The binder covers a surface of helices, strands and connecting loops on a GGDEF domain-containing protein from Desulfobacterales, where nonpolar side chains lie among charged ones.

The target's sequence is: MREKREKPNTCIHTPVSFKVLIEQERARVHRSGHHFTLLLFRLANSDALEEDLHKILFPTIMRRIRKIDQLGLYDENHIGLLLPHTAVEGARKLADELYRIVPIGEHVETSEFYVYP

Our starting minibinder, 94 residues long, is: DEEEEEVEEDLEEIAADWPRRRRRRLLALYRYLRRQGISARHAILNVMFFFPERISRELRERIFRKYFPDEPEELALLFLFPFSYNRPERVVRQ

The two are predicted to dock like this:
């Protein structure tokens, strides 16, 4: 099912859109043989919908990731980064860099890494 | 308009026994998606993906089939079995 986006932009993906992107990347890996990492940030205070997150945190993350990376709402407690062509070490380095940025460090409690395949 | 009323009733059913804080988060997500121009039926689908462990399989399936009766089996599987289908093999580091 194709989720409609009202505005063409590079903003955060909805839960459905983000999960579809993960499945599309999984299929791409089977064709190409590359890797991807799904990086999940667990939110402190668990409110991914706060205005400050959308105004400050998400744009800050978007400026630090590659054009091929995707940022999305994962579930009630997590935001997600889909990182094509990235092994766990690359994802950890990115997470470490992001933690040093004040808005991100204040909002993110922990991170989890899922590598495919 | 009739779809929106029906969706709002289903959202109330989803959150009927939920703590007040989670109920507020469901409503906040729904309003956020509606402000982005997402239809009511797509917004409730997103709500169900956002709270995958808080909604019974039976309720998710009933709501999904109500609003998306002709959707391909692949999307239905993604929605009905989100944990086994959505996540890559786990490597937990932190």
């Amino acid at each position: 099912m194709r989720e409609k986006r009202e505005k063409p932009n590079t903003c955060i993906h909805t839960p459905v859109s983000f999960k579809v992107l993960i499945e599309q990347e999984r299929a791409r890996v089977h064709r190409s043989g590359h890797h991807f990492t799904l990086l999940l940030f667990r939110l402190a205070n668990s409110d991914a919908l706060e205005e400050d997150l959308h105004k400050i945190l998400f744009p800050t993350i978007m400026r630090r990731i590659r054009k091929i990376d995707q940022l999305g709402l994962y579930d009630e407690n997590h935001i997600g980064l889909l990182l094509p062509h990235t092994a766990v070490e690359g994802a950890r380095k990115l997470a470490d860099e992001l933690y040093r940025i004040v808005p991100i460090g204040e909002h993110v409690e922990t991170s989890e890494f899922y590598v495919y395949p | 308009d009739e779809e929106e009323e029906e969706v709002e009733e289903d959202l109330e059913e989803i959150a009927a026994d939920w703590p007040r804080r989670r109920r507020r988060r469901l409503l906040a997500l729904y309003r956020y998606l509606r402000r982005q121009g997402i239809s009511a039926r797509h917004a409730i689908l997103n709500v169900m993906f956002f709270f995958p462990e808080r909604i019974s399989r039976e309720l998710r399936e009933r709501i999904f089939r109500k609003y998306f009766p002709d959707e391909p089996e692949e999307l239905a599987l993604l929605f009905l079995f989100p944990f086994s289908y959505n996540r890559p093999e786990r490597v937990v580091r932190q």

At the outset, binder helix 3 lies across target T14, P15 and V16, helix 2 reaches target H54 and E76, and the binder's tail meets the target strand at E112 to Y114. Every structure and outcome here is computed, with no affinity measurement behind it. Each trial mutates the running best, and only a predicted gain is carried forward.

Is R21V/R35F/N46G a gain, a loss or neutral for binding? A large predicted loss. Binder N46, in helix 3, had hydrogen-bonded to target T14 and the V16 backbone, while the two arginines contributed little contact. The variant cannot be placed reliably. Glycine, which removes those bonds and loosens helices, is the likeliest cause.

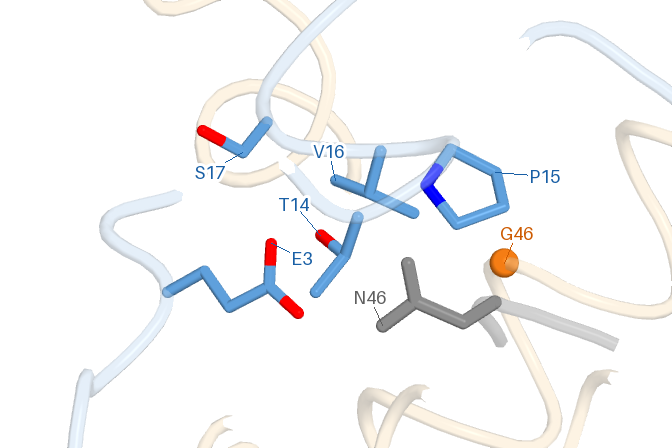
N46G, with the old side chain gray, the new residue orange, and target residues including T14, P15 and V16 blue. Dashes in these pictures mark polar contacts in a single prediction; the discussion ignores those that don't recur across predictions.

Can you tell me whether F50Y/L75Y/R90H gains or loses affinity? Neither, by prediction. In helix 3, binder Y50 keeps phenylalanine's contacts with target P15, D75 and E76 and adds L73. Binder H90 gives up arginine's bonds to target E112 and Y114, suggesting that they are dispensable or compensated.

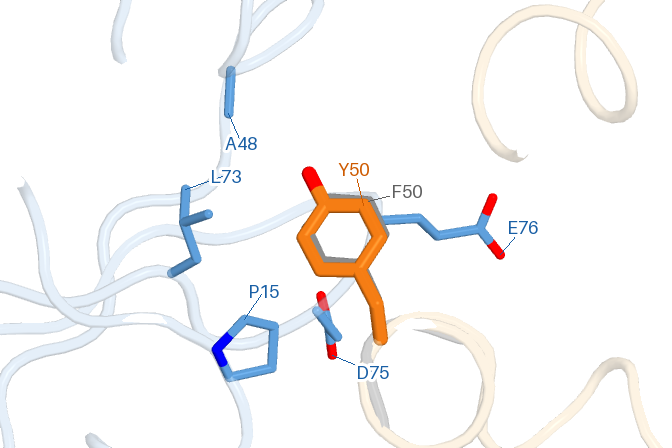
F50Y beside target P15, L73, D75 and E76.

Which way does F49L/F68S/V91I shift affinity? Downward; it likely drops steeply. Binder F49 had rested against target P15, V16 and K19, F68 had touched target M1, and V91 had paired backbones with target F113. No dependable arrangement emerges for the variant. Losing two aromatic rings may disturb packing, but we cannot single out a mutation.

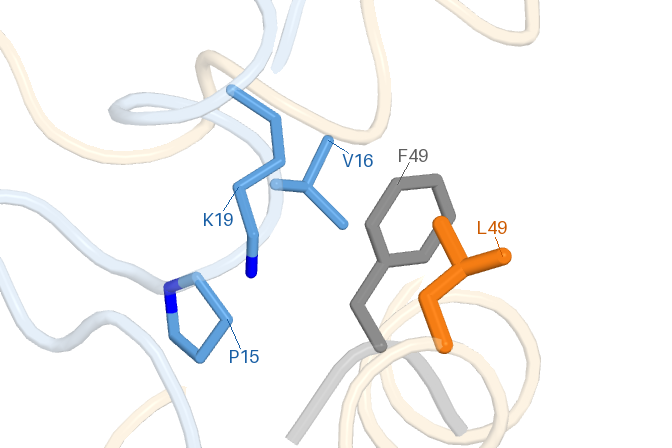
F49L beside target P15, V16 and K19.

Does N86R/R93E strengthen or weaken the complex? It is predicted to do neither. Binder loop residue R86 now meets target Y74, and E93, in the tail strand, forms a salt bridge with target R92 and a backbone bond with S111. The contacts do not explain why this brings no benefit.

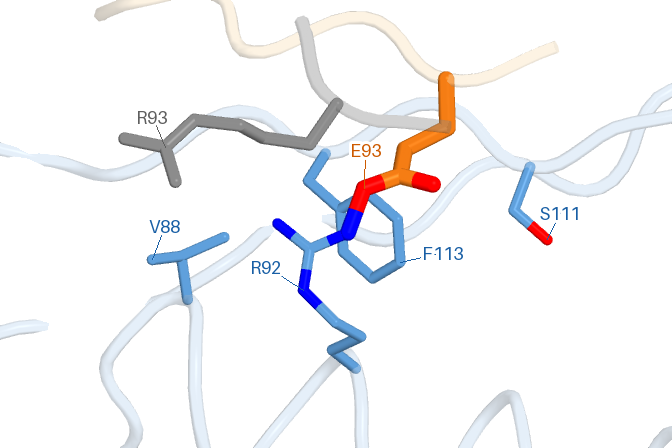
R93E with target R92, S111 and F113.

What does Y32R/F49A do to binding? It strengthens predicted binding, and the variant becomes the running best. In helix 2, binder R32 keeps tyrosine's contact with target H54, adding a hydrogen bond to it and a salt bridge to E50. Binder A49 retains only target P15, and the binder shifts position. Either the new polar bonds or the room left by alanine could be responsible.

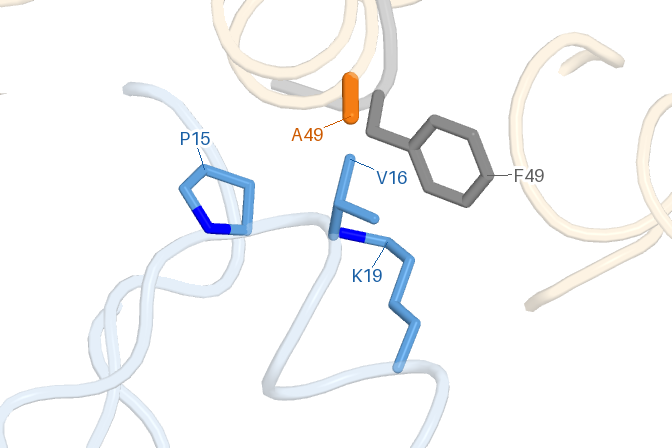
F49A beside target P15, V16 and K19.

Should I38V/A49K/R87K count as a gain of binding? No, the computed loss is large, with no trustworthy placement. Binder loop residues I38 and R87 had only grazed target T14 and Y74, respectively. Lysine at binder position 49 may be the trouble, bringing charge beside the target's nonpolar P15 and positive K19.

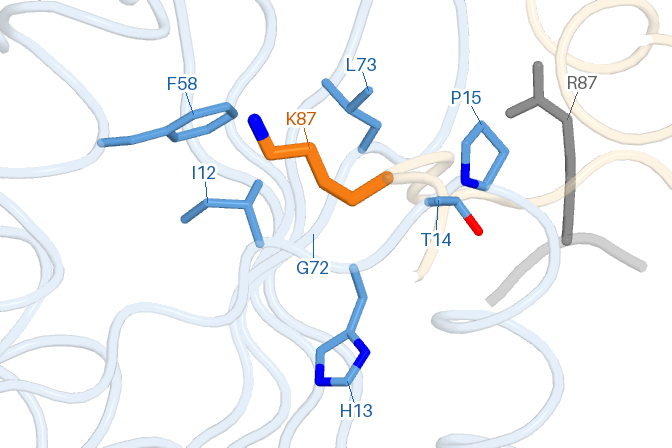
R87K with target residues including T14, P15 and L73.

How would you label R25K/A49R/N86K: gain, loss or neutral? A heavy predicted loss. Binder R25, in helix 2, had held target E76 by both side chain and backbone, which lysine may not reproduce. Position 49 again receives a positive charge. Both are plausible causes, though the new contacts are too uncertain to read.

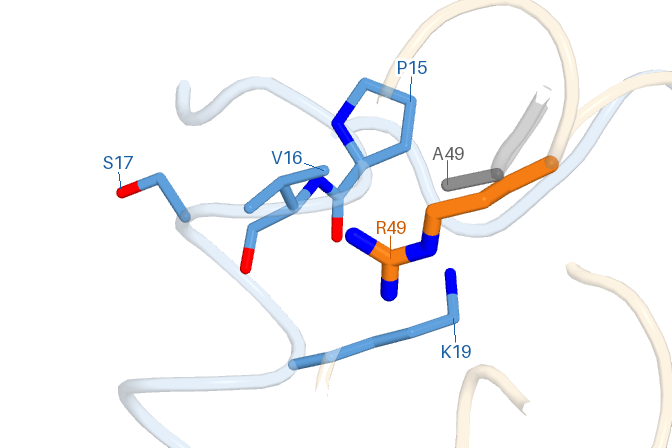
A49R beside target P15, V16, S17 and K19.

Does L33H/N46V gain or lose affinity against the running best? It is expected to lose a great deal, and finds no clear seat. Binder L33, in helix 2, had leaned on target T14. Valine cannot supply the side-chain hydrogen bonds of binder N46, which again falls under suspicion, though the more polar H33 may share the blame.

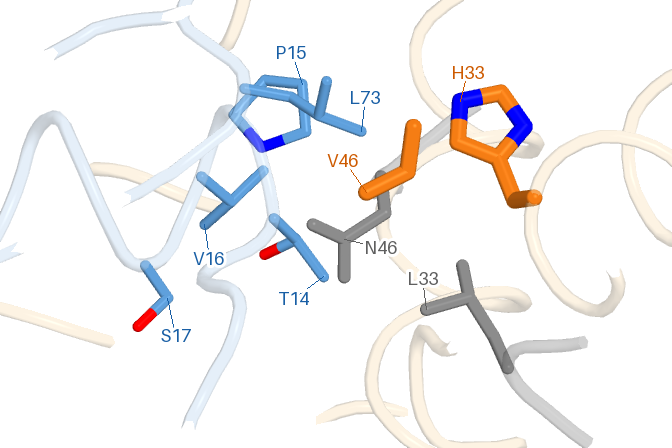
N46V and L33H around target T14, P15 and V16.

In which direction does A28R/F79L/E89R move affinity? Upward; it likely rises, and these mutations join the running best. Binder A28, in helix 2, had no lasting contact, whereas R28 forms a salt bridge with target D47. Binder L79 still covers target V16, and R89 only brushes target V115 and P117. The salt bridge is a tempting explanation, but the binder also shifts, bringing its P88 against target Y116.

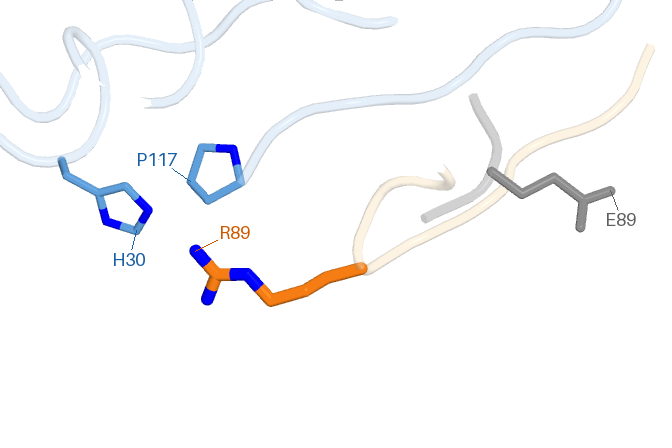
E89R with target H30 and P117.

Is the complex stronger or weaker with R32S/Q36W/F50K? Much weaker, as modelled, with no settled geometry. Binder R32 had touched target H54, Q36 had touched target K7, and F50 had nestled among target P15, L73, D75 and E76. Since tyrosine was tolerated at 50, losing the ring may matter, although all three mutations alter contact residues.

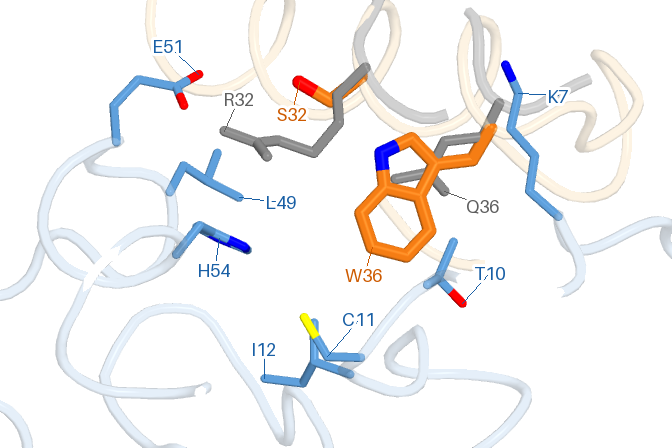
Q36W and R32S with target residues including K7 and H54.

What happens to binding with E6A/F81M/R93E? Nothing notable; predicted binding holds steady. Binder positions 6 and 81 engage the target neither before nor after. E93 merely skims target R92 and F113, without its earlier salt bridge.

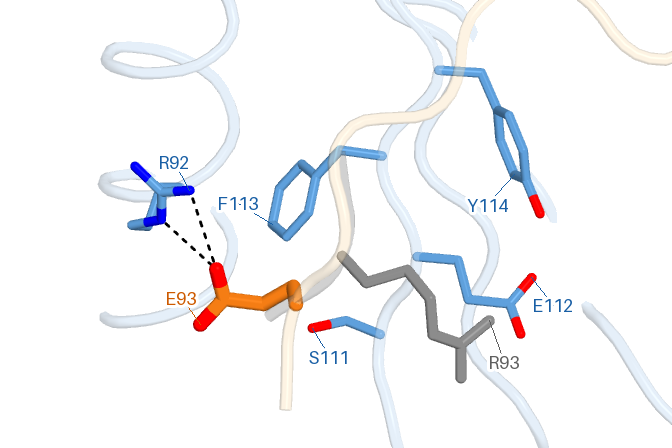
R93E near target R92, E112 and F113.

Is L33E/L78N/F83A a gain-of-binding variant? No, predicted binding falls sharply, and its placement is unresolved. Binder L33, L78 in helix 5 and loop residue F83 had lain against target T14, E23 and Y74, respectively. Trading them together for charged, polar and small residues probably removes too much nonpolar surface.

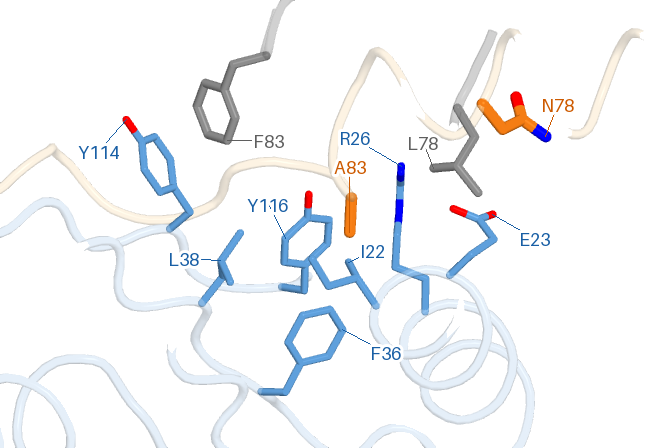
F83A and L78N with target residues including E23, R26 and Y116.

Would you call R35K/H42E/R93Y a gain, a loss or neutral? Neutral, by prediction. In helix 2, binder position 35 loses a backbone hydrogen bond to target K7. Position 42, in helix 3, stays unengaged, and Y93 only grazes target R92. These look like peripheral changes.

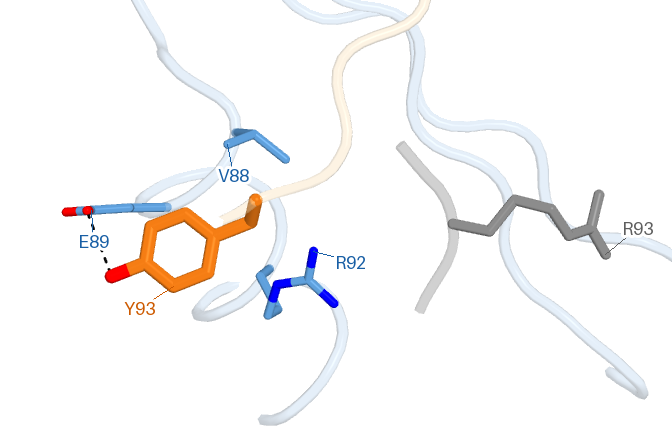
R93Y near target V88, E89 and R92.

Could you say whether I38F/H42E gains or loses affinity? Neither is expected. The larger binder F38 rests on target T14, which isoleucine scarcely reached, while E42 again finds no partner. Extra contact from this loop seems to add little.

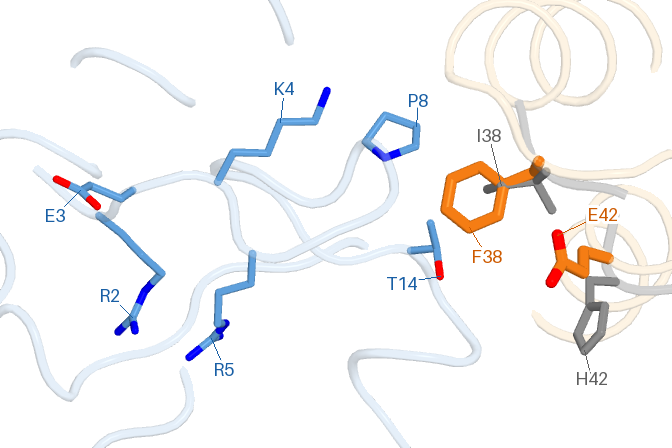
I38F and H42E with target residues including R5, P8 and T14.

Which way does I38F/N86R push affinity? Neither way; it is likely unchanged. Binder F38 again meets target T14, while R86 loses asparagine's hydrogen bond to target Y74. The effects may cancel, or both may be small.

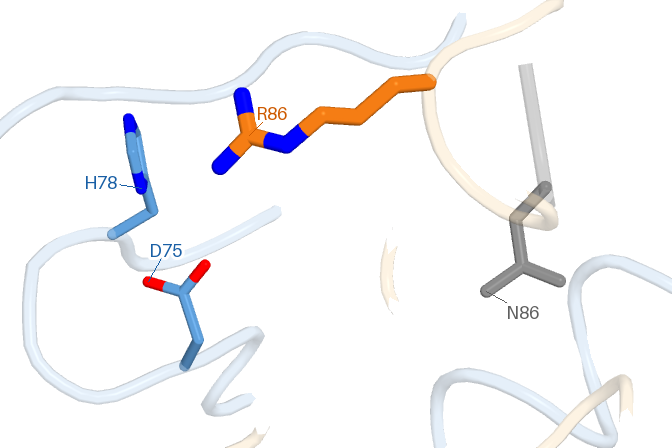
N86R near target D75 and H78.

Does I38F/F83I tighten or loosen the complex? Neither, as computed. Binder F38 touches target T14 as before, and I83 keeps only a trace of phenylalanine's contact with target Y74. In this pairing, at least, the ring at 83 appears dispensable.

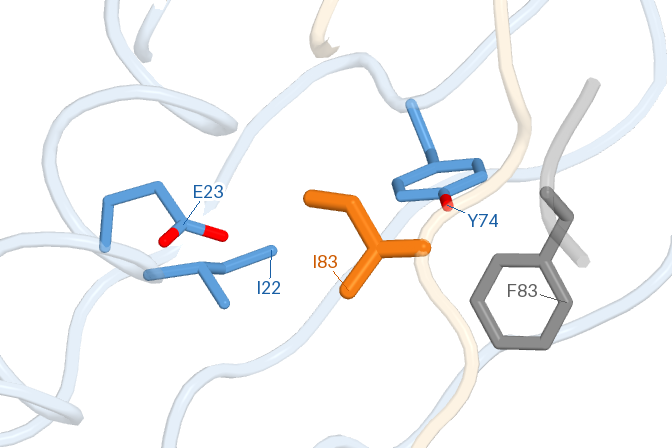
F83I with target I22, E23 and Y74.

What does R41L/H42N/E71P do to binding? Predicted binding stays level. None of these binder positions holds the target before or after. Elsewhere, binder R25 and R28 gain bonds to target S46 and E50, respectively, while binder L45 leaves target V16, perhaps an even trade.

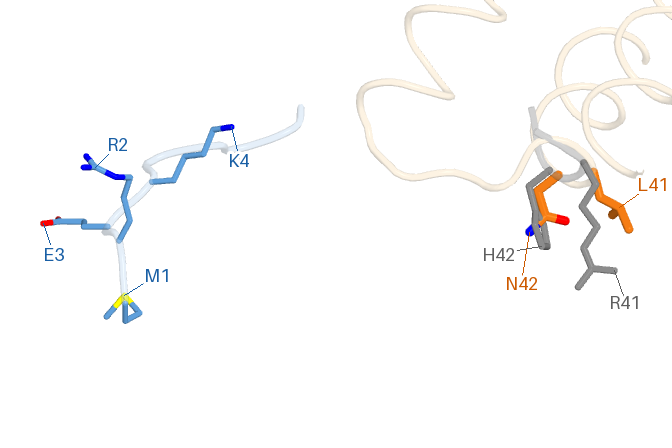
H42N and R41L near target M1, R2, E3 and K4.

The best design overall carries A28R/Y32R/F49A/F79L/E89R and has a confidently predicted interface. Its sequence is: DEEEEEVEEDLEEIAADWPRRRRRRLLRLYRRLRRQGISARHAILNVMAFFPERISRELRERIFRKYFPDEPEELALLLLFPFSYNRPRRVVRQ

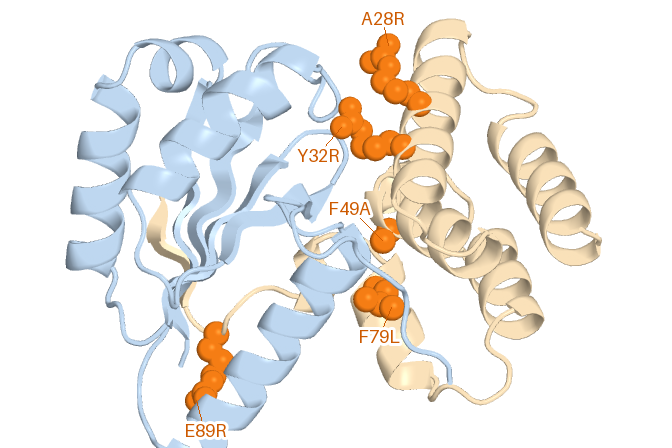
The whole final complex, with the target pale blue, the binder pale orange and the side chains changed from the start as orange spheres.

So what does this target want? The predictions favor arginines along binder helix 2, facing the target's acidic residues: R25 pairs with target D47 and E76, and R28 with D47. Binder R32 lies against target H54, although its salt bridge to E50 does not persist. In helix 3, they favor N46 for hydrogen bonds to target T14 and V16, a small residue at 49, and an aromatic ring at 50. Binder leucines 33, 45, 78 and 79 supply the surrounding packing, and the loop at R87 and P88 covers target Y114 and Y116.

The predictions discourage replacing binder N46, placing positive charge at 49 or 50, and making 33 or 78 polar, while added contacts at 38 and 93 bring no evident reward. Because every trial changes several residues at once, each of these preferences remains an inference.